# Substitutions in a minibinder against shikimate kinase

Target, shikimate kinase from an Actinomycetes bacterium: MSASSSLVLVGLMGAGKSSVAAELANKASLRHLDTDRMIEASTGASVADLFAAEGEEAFRSLEFVALKEALASKERVVISTGGGIVTHDDARLLLEEHAPVVFLDVSVPVALERIGENAHERPLLGEDPFFSLTVLDRHRRLFYERVADLTMNVDEKSVEEIADQILERVGSSS

Starting design, a 74-residue minibinder: MSEERIKELEKKMFSAAESVGKKHGPEAEMKIFSILYRFVSVSDKEKKEKILKEFLHALKPYPDEREAVLKFLQ

Backbone model:
């Protein structure tokens, strides 16, 4: 663990990236930066609207810019990312060079349970969220594994338990 | 092609991708699933047809899986 290294969380939608990042930030007295919120602040539009209007490739480029800005923070921060960040080639290279990157590994059924009624509103899930999320998981899993310094299984764990375990493994001396 | 038939095609494509992964490993699986992801991500039938052709092309090294999808299309 480096006292100056920001934590980056990656993983499938429904893994709890934003909630776990917020909990980590609170426990470690760090700021939480969420790349979706950064994109919305810089553009003035919701991520759903940006995805619909600009398409996936353009949106992934905005995610890459947001990730670079978050990593450029002078202060150590906890960064939660969108599930698709790893599909952008340059973002993936940046993550591979950074430490620590934590992959929150969620099963599809648990991810759907955590997303809840909002699943149909997500740009990538459509009308069959289980099928779509399964395809996303199979498409992205190797990318998550390649960028991660730590993989954390999050099934059957609370946000607090996950945050505690992450801190034990990556920030135990802080 | 009807929306129901498209959904059934997606299931056949999924089964083919799974079979490739089981026989040839996770790198091959990810490659095939990345194309399926693009297929399920668009609603435009003309775009879906173009991506389906890409999917069938990517299955050329995997003739059993490719033939299973082709038979559904006939």
């Amino acid at each position: 663990m480096s006292a100056s290294s920001s934590l980056v969380l990656v993983g499938l939608m429904g893994a709890g990236k934003s909630s776990v990042a917020a909990e980590l930030a609170n426990k470690a007295s760090l700021r939480h930066l969420d790349t979706d919120r950064m994109i919305e602040a810089s553009t003035g539009a919701s991520v759903a609207d940006l995805f619909a209007a600009e398409g996936e490739e353009a949106f992934r480029s905005l995610e890459f810019v947001a990730l670079k800005e978050a990593l450029a923070s002078k202060e150590r921060v906890v960064i939660s990312t969108g599930g698709g960040i790893v599909t952008h080639d340059d973002a993936r290279l940046l993550l591979e060079e950074h430490a620590p990157v934590v992959f929150l590994d969620v099963s599809v059924p648990v991810a759907l349970e955590r997303i809840g009624e909002n699943a149909h509103e997500r740009p990538l899930l459509g009308e069959d969220p289980f099928f779509s999320l399964t395809v996303l998981d199979r498409h992205r899993r190797l990318f998550y594994e390649r960028v991660a310094d730590l993989t954390m299984n999050v099934d059957e764990k609370s946000v607090e338990e996950i945050a505690d375990q992450i801190l034990e493994r990556v920030g135990s001396s802080s | 092609m009807s929306e129901e038939r498209i959904k059934e095609l997606e299931k056949k494509m999924f089964s083919a991708a799974e079979s490739v992964g089981k026989k040839h490993g996770p790198e091959a699986e990810m490659k095939i699933f990345s194309i399926l992801y693009r297929f399920v991500s668009v609603s435009d039938k003309e775009k879906k047809e173009k991506i389906l052709k890409e999917f069938l092309h990517a299955l050329k090294p995997y003739p059993d899986e490719r033939e299973a999808v082709l038979k559904f299309l006939q």

The site was a mostly helical surface of the target running from F131 to R146, with E56 and the loop residue L124 alongside. It offered hydrophobic side chains, including F131, V135, L136, L142 and F143, interspersed with H139 and the positively charged R138 and R146.

The starting binder met this surface with E10, F14 and E18 from helix 1, and with E27, E29, M30, F33, L36, Y37 and V40 from helix 2. Every structure and binding outcome here came from computation, not from experiment.

## Mutant 1: S34M

Binder S34, in helix 2, only grazed target H139. Scoring of S34M against the target placed its predicted binding far below that of the starting design. The mutant could not be positioned reliably on the target. A long methionine may have needed more room than the space beside H139 allowed. S34 was kept.

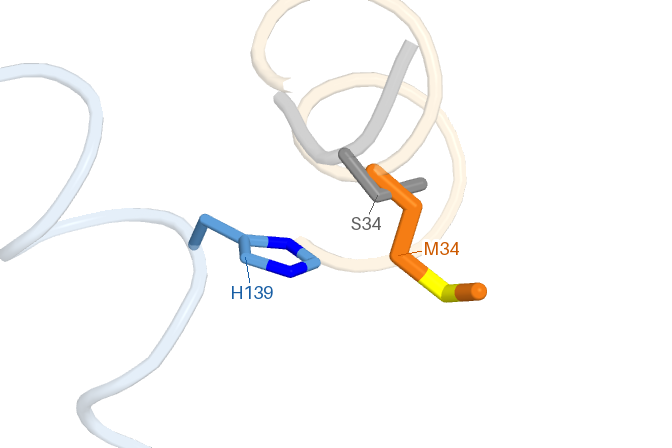
S34M beside target H139, with the old side chain in gray, the new one in orange and the target residue in blue. These views use one predicted model apiece and draw its polar contacts as dashes; the text counts only contacts that most of the models share.

## Mutant 2: L36Y

Binder L36, in helix 2, rested against target V135. L36Y greatly weakened predicted binding and was discarded. Again, no dependable bound arrangement emerged. The rigid ring and polar hydroxyl of tyrosine probably fitted poorly where leucine had made a simple hydrophobic contact.

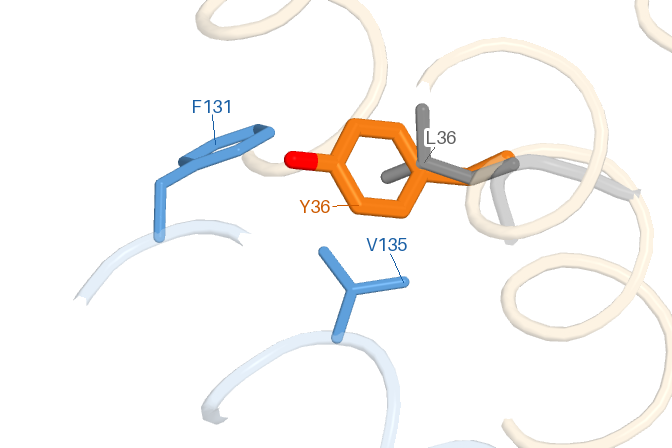
L36Y laid onto the earlier design's pose, with target F131 and V135.

## Mutant 3: V40I

Binder V40, farther along helix 2, touched target F131. With V40I in place, the target was predicted to be engaged better than by the starting design. I40 lay against target S132 and V135, while binder Y37 lost its contact with target L124. The extra carbon probably extended the hydrophobic surface toward V135 while preserving a branched shape. This mutant became the best design so far.

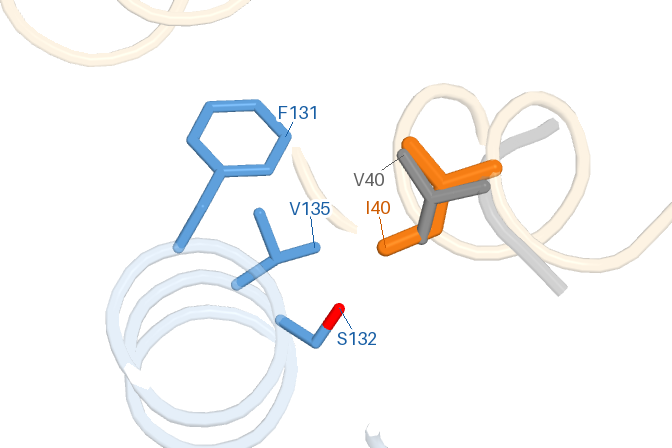
V40I with target F131, S132 and V135.

## Mutant 4: F33Y

Binder F33, in helix 2, sat among target V135, R138 and H139. Relative to the best design so far, F33Y made the modelled interaction weaker. Y33 formed a hydrogen bond to R138 and stayed against R138 and H139, but no longer met V135. Accommodating the hydroxyl may have shifted the ring off that hydrophobic partner, at a cost the new bond did not repay. F33 stayed.

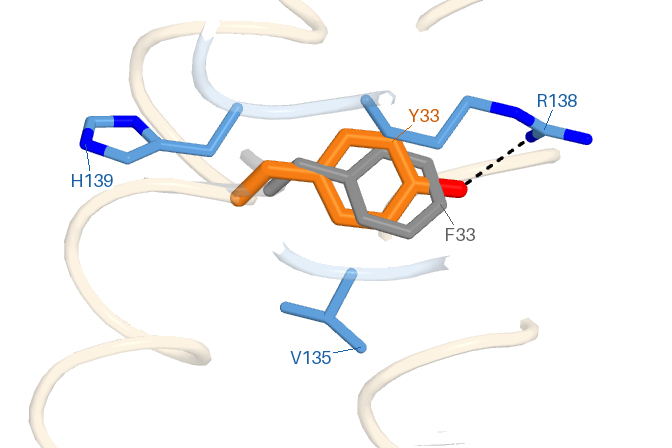
F33Y with target V135, R138 and H139.

## Mutant 5: F33T

The same binder ring, spanning target V135, R138 and H139, was next replaced by threonine. Computed binding for F33T fell far below that of the best design so far, and it was dropped. T33 reached only H139. Elsewhere, binder K11 and F14 gained contacts with target F131 and R138 respectively, and binder I40 lost target S132. The short polar side chain probably left a gap in the middle of the interface.

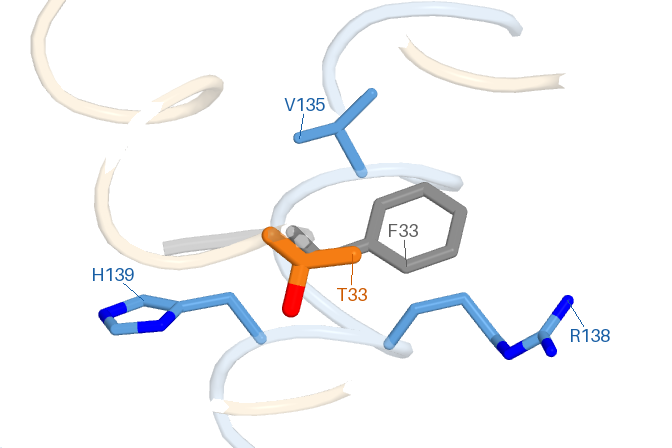
F33T with target V135, R138 and H139.

## Mutant 6: E29Y and L36F

In binder helix 2, E29 formed a salt bridge with target R138, and L36 touched target V135. Together, E29Y and L36F sharply weakened predicted binding, so neither was kept.

Y29 only brushed R138, while F36 still met V135. Binder E27 lost target L142 and R146, and binder M30 lost target F143. In helix 1, K11 gained a salt bridge to target D128 and a contact with F131, and F14 reached target R138. This pattern suggested that the binder had shifted away from the R146 end of the site, though neither substitution could be blamed alone.

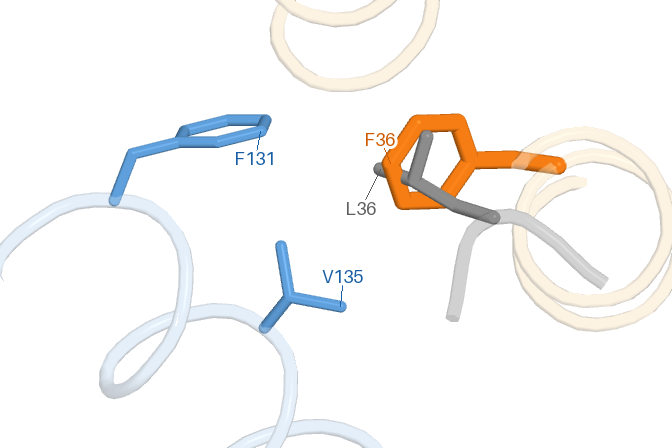
L36F with target F131 and V135.

## Mutant 7: L36V

Binder L36, lying against target V135, was shortened to valine. With L36V in place, predicted engagement of the target was worse than for the best design so far. V36 still touched V135, so the contacts did not explain the decline. Valine may have filled the space less snugly, and it generally suits helices less well than leucine. L36 was retained.

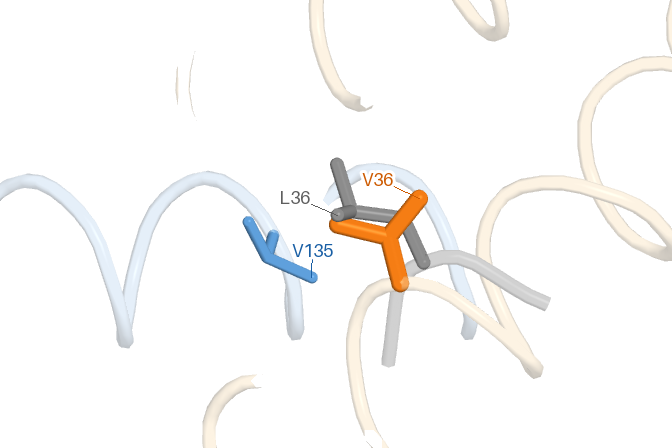
L36V with target V135.

## Mutant 8: E27W and L36M

Binder E27, early in helix 2, touched target L142 and formed a salt bridge with R146, while binder L36 met target V135. Relative to the best design so far, E27W with L36M made the computed interaction much weaker. No reliable bound structure was obtained. The lost charge pair, the bulky tryptophan or the more flexible methionine could each have contributed. Both substitutions were set aside.

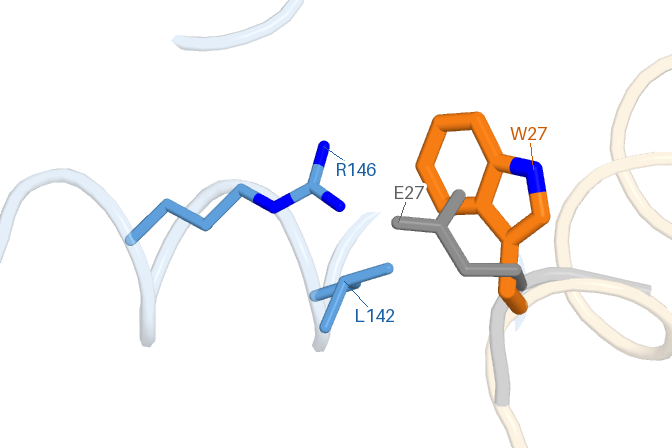
E27W laid onto the earlier design's pose, with target L142 and R146.

## Mutant 9: F14Q

Binder F14, in helix 1, covered target F131, T134 and V135. Scoring placed F14Q far below the best design so far in predicted binding. Q14 held on to F131 alone. Binder I40 picked up target F131, and binder S34 lost its contact with target H139. A flexible polar amide was probably a poor replacement for a broad ring on this largely hydrophobic patch. F14 remained.

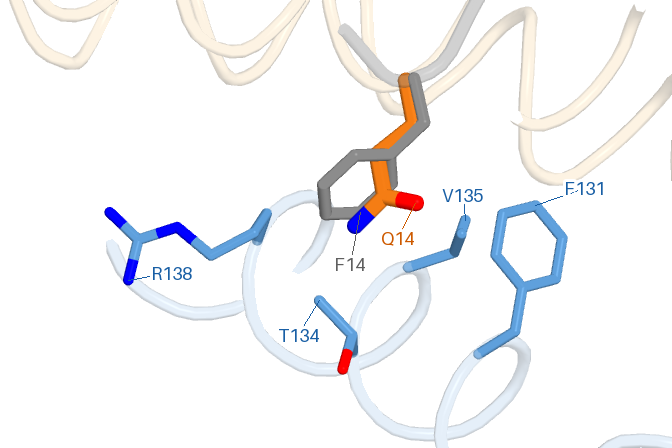
F14Q with target F131, T134, V135 and R138.

## Mutant 10: F14T

Threonine was then tried in place of the binder ring over target F131, T134 and V135. F14T severely weakened modelled binding and was not adopted. The mutant had no trustworthy placement from which to read contacts. Taken with F14Q, the result suggested that this position needed a large nonpolar surface, which neither polar replacement supplied.

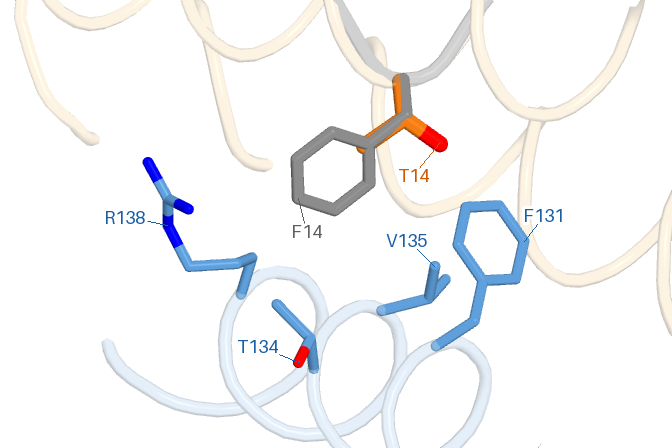
F14T laid onto the earlier design's pose, with target F131, T134, V135 and R138.

## Mutant 11: E29S and F33W

Binder E29 paired with the charge of target R138, and binder F33 contacted target V135, R138 and H139. With E29S and F33W in place, the target was predicted to be engaged worse than by the best design so far. S29 made no consistent target contact, whereas W33 kept the partners of F33. Loss of the salt bridge was a plausible cause, but strain from the larger ring could not be excluded. Neither substitution went forward.

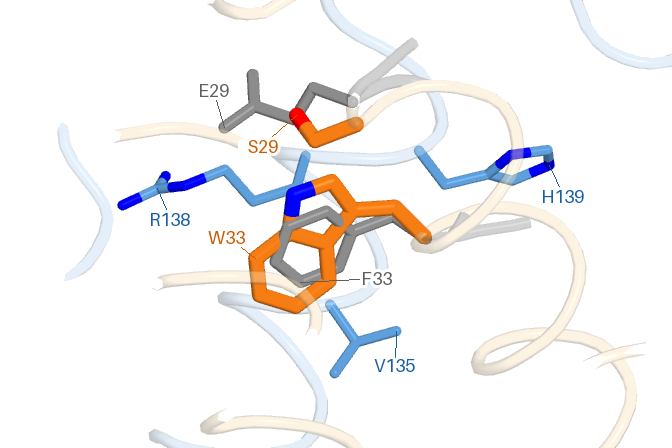
F33W and E29S with target V135, R138 and H139.

## Mutant 12: S34A and Y37W

In the best design so far, binder S34 rested on target H139. Binder Y37, a turn along helix 2, hydrogen-bonded to target E56 and lay against E56, L136 and H139. Relative to that design, S34A with Y37W made the predicted interaction stronger.

A34 stayed against H139. W37 gave up E56 but spread across target L124, S132, V135, L136 and H139. The broader indole may have buried enough hydrophobic surface to outweigh the lost hydrogen bond, and alanine may have steadied the helix while remaining small. Their separate contributions were unknown. Both joined V40I in the best design so far.

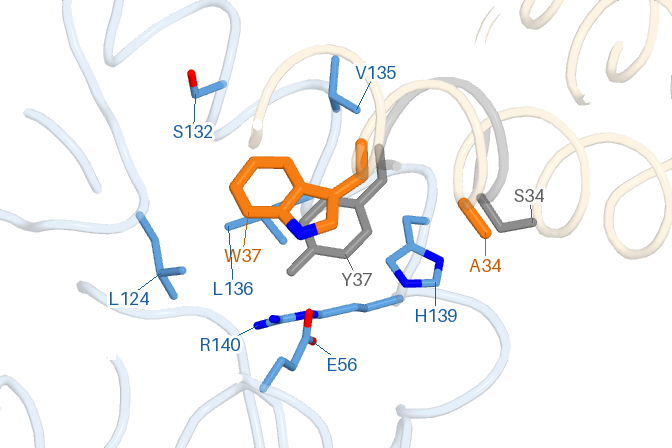
Y37W and S34A with target E56, L124, S132, V135, L136, H139 and R140.

## Mutant 13: L36V

Binder L36 still touched target V135, now with W37 as its neighbor, when valine was tried again. Scoring of L36V placed its expected binding below that of the updated best design so far. V36 kept the V135 contact, again leaving no visible explanation. The same result in two backgrounds supported a preference for the reach or helix-forming tendency of leucine, which was kept.

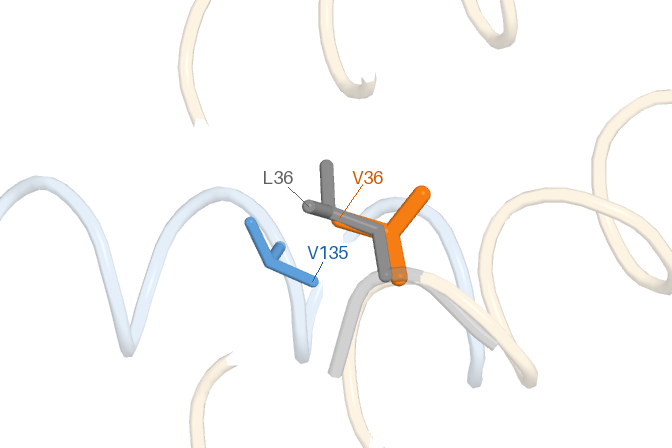
L36V beside target V135.

## Mutant 14: M30S

Binder M30, in helix 2, lay against target L142 and F143. M30S improved predicted binding. S30 still touched L142 and formed a hydrogen bond to the backbone of target H139, although the F143 contact disappeared and binder W37 no longer touched H139. A short side chain with a well-placed hydroxyl probably suited this spot better than a long, flexible hydrophobic one. M30S was added to the best design so far.

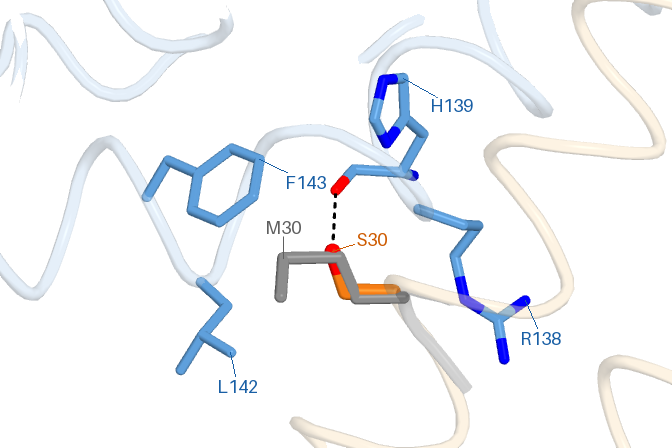
M30S with target R138, H139, L142 and F143.

## Mutant 15: E18S

Binder E18, in helix 1, formed a salt bridge with target R138. With E18S in place, the target was predicted to be engaged about as well as by the best design so far. S18 made a hydrogen bond to R138 instead. The charge at this position may have mattered little because binder E29 was also available to pair with that arginine. E18 was left in place.

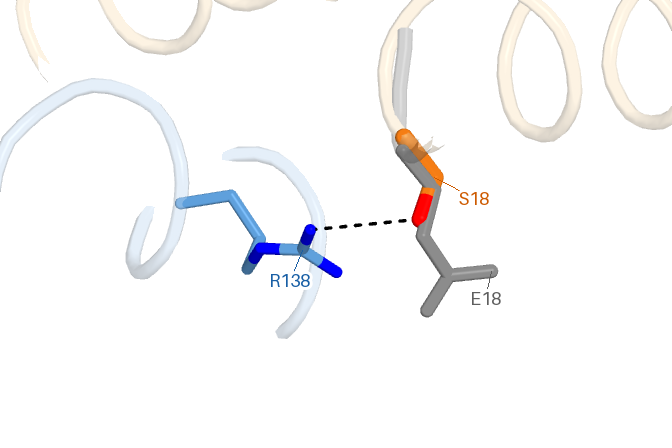
E18S with target R138.

## Mutant 16: E27W

Binder E27, which touched target L142 and paired with R146, was this time changed alone. Relative to the best design so far, E27W made the modelled interaction weaker. W27 lay against L142 and R146 but could not form the salt bridge, and binder S30 lost its contact with L142. The ring probably failed to make up for the charge pair and may have disturbed nearby packing. E27 was kept.

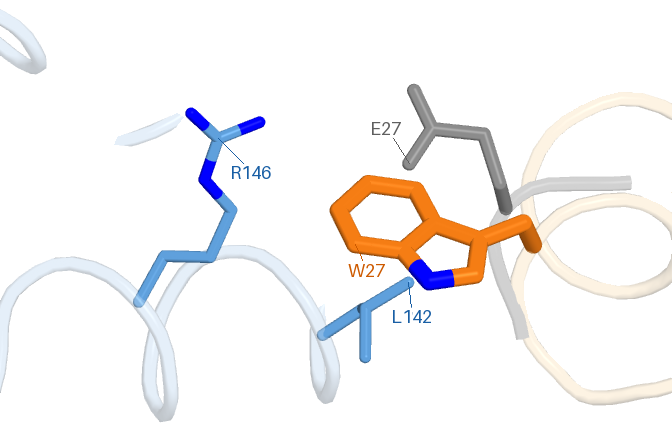
E27W with target L142 and R146.

## Mutant 17: E18G

Glycine removed the binder side chain that formed a salt bridge from position 18 to target R138. E18G had essentially no effect on predicted binding. G18 scarcely reached R138, and binder S30 gained a backbone hydrogen bond to target H139. Since serine and glycine were both tolerated, this salt bridge appeared dispensable. The best design so far stayed unchanged.

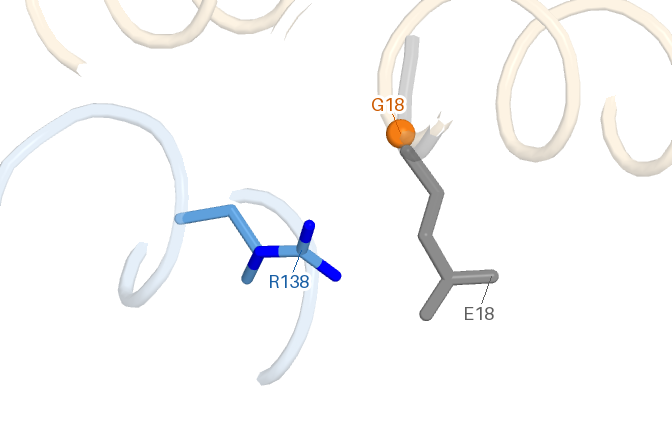
E18G with target R138.

## The final design: M30S, S34A, Y37W and V40I

The best design overall was mutant 14: MSEERIKELEKKMFSAAESVGKKHGPEAESKIFAILWRFISVSDKEKKEKILKEFLHALKPYPDEREAVLKFLQ

Its predicted binding was far better than that of the starting design, and its interface was modelled with confidence. Helix 2 supplied most of the contact, from binder P26 on target L142 to binder I40 on target F131, S132 and V135. Helix 1 kept its original contacts through E10, F14 and E18.

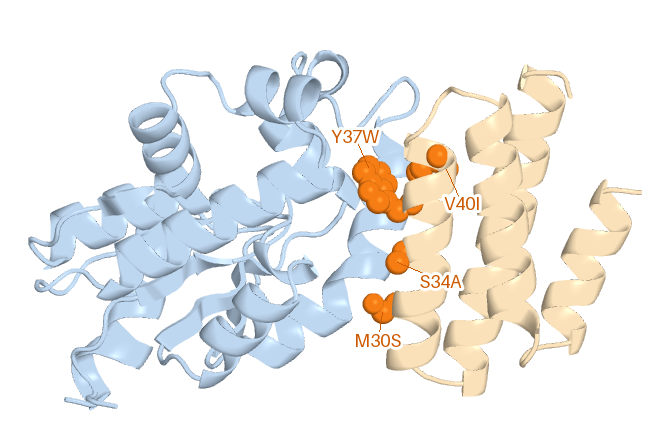
The final complex, with the target in pale blue, the binder in pale orange and the side chains that differ from the start as orange spheres.

## What this target wants from a binder

The predictions favored a closely fitted hydrophobic cluster around target V135, built from binder positions 14, 33, 36, 37 and 40. Phenylalanine was preferred at 14 and 33, leucine at 36, and isoleucine over valine at 40. Tryptophan at 37 and alanine at 34 were favored as a pair.

Toward the other end of the site, the predictions favored specific polar contacts: serine at binder position 30 to reach the backbone of target H139, and glutamate at 27 to pair with target R146. Glutamate at 29, facing target R138, seemed worth keeping, although it was only ever changed alongside another residue. Binder position 18 faced the same arginine yet tolerated losing its charge, so a salt bridge in a model was not always an important one.

The predictions argued against smaller polar residues at binder positions 14 and 33, tyrosine at 33 or 36, methionine at 34, valine at 36 and tryptophan at 27. Neither added bulk nor a new hydrogen bond was reliably helpful in itself: the favored designs extended the cover over target V135 and added a polar contact while keeping that cover intact.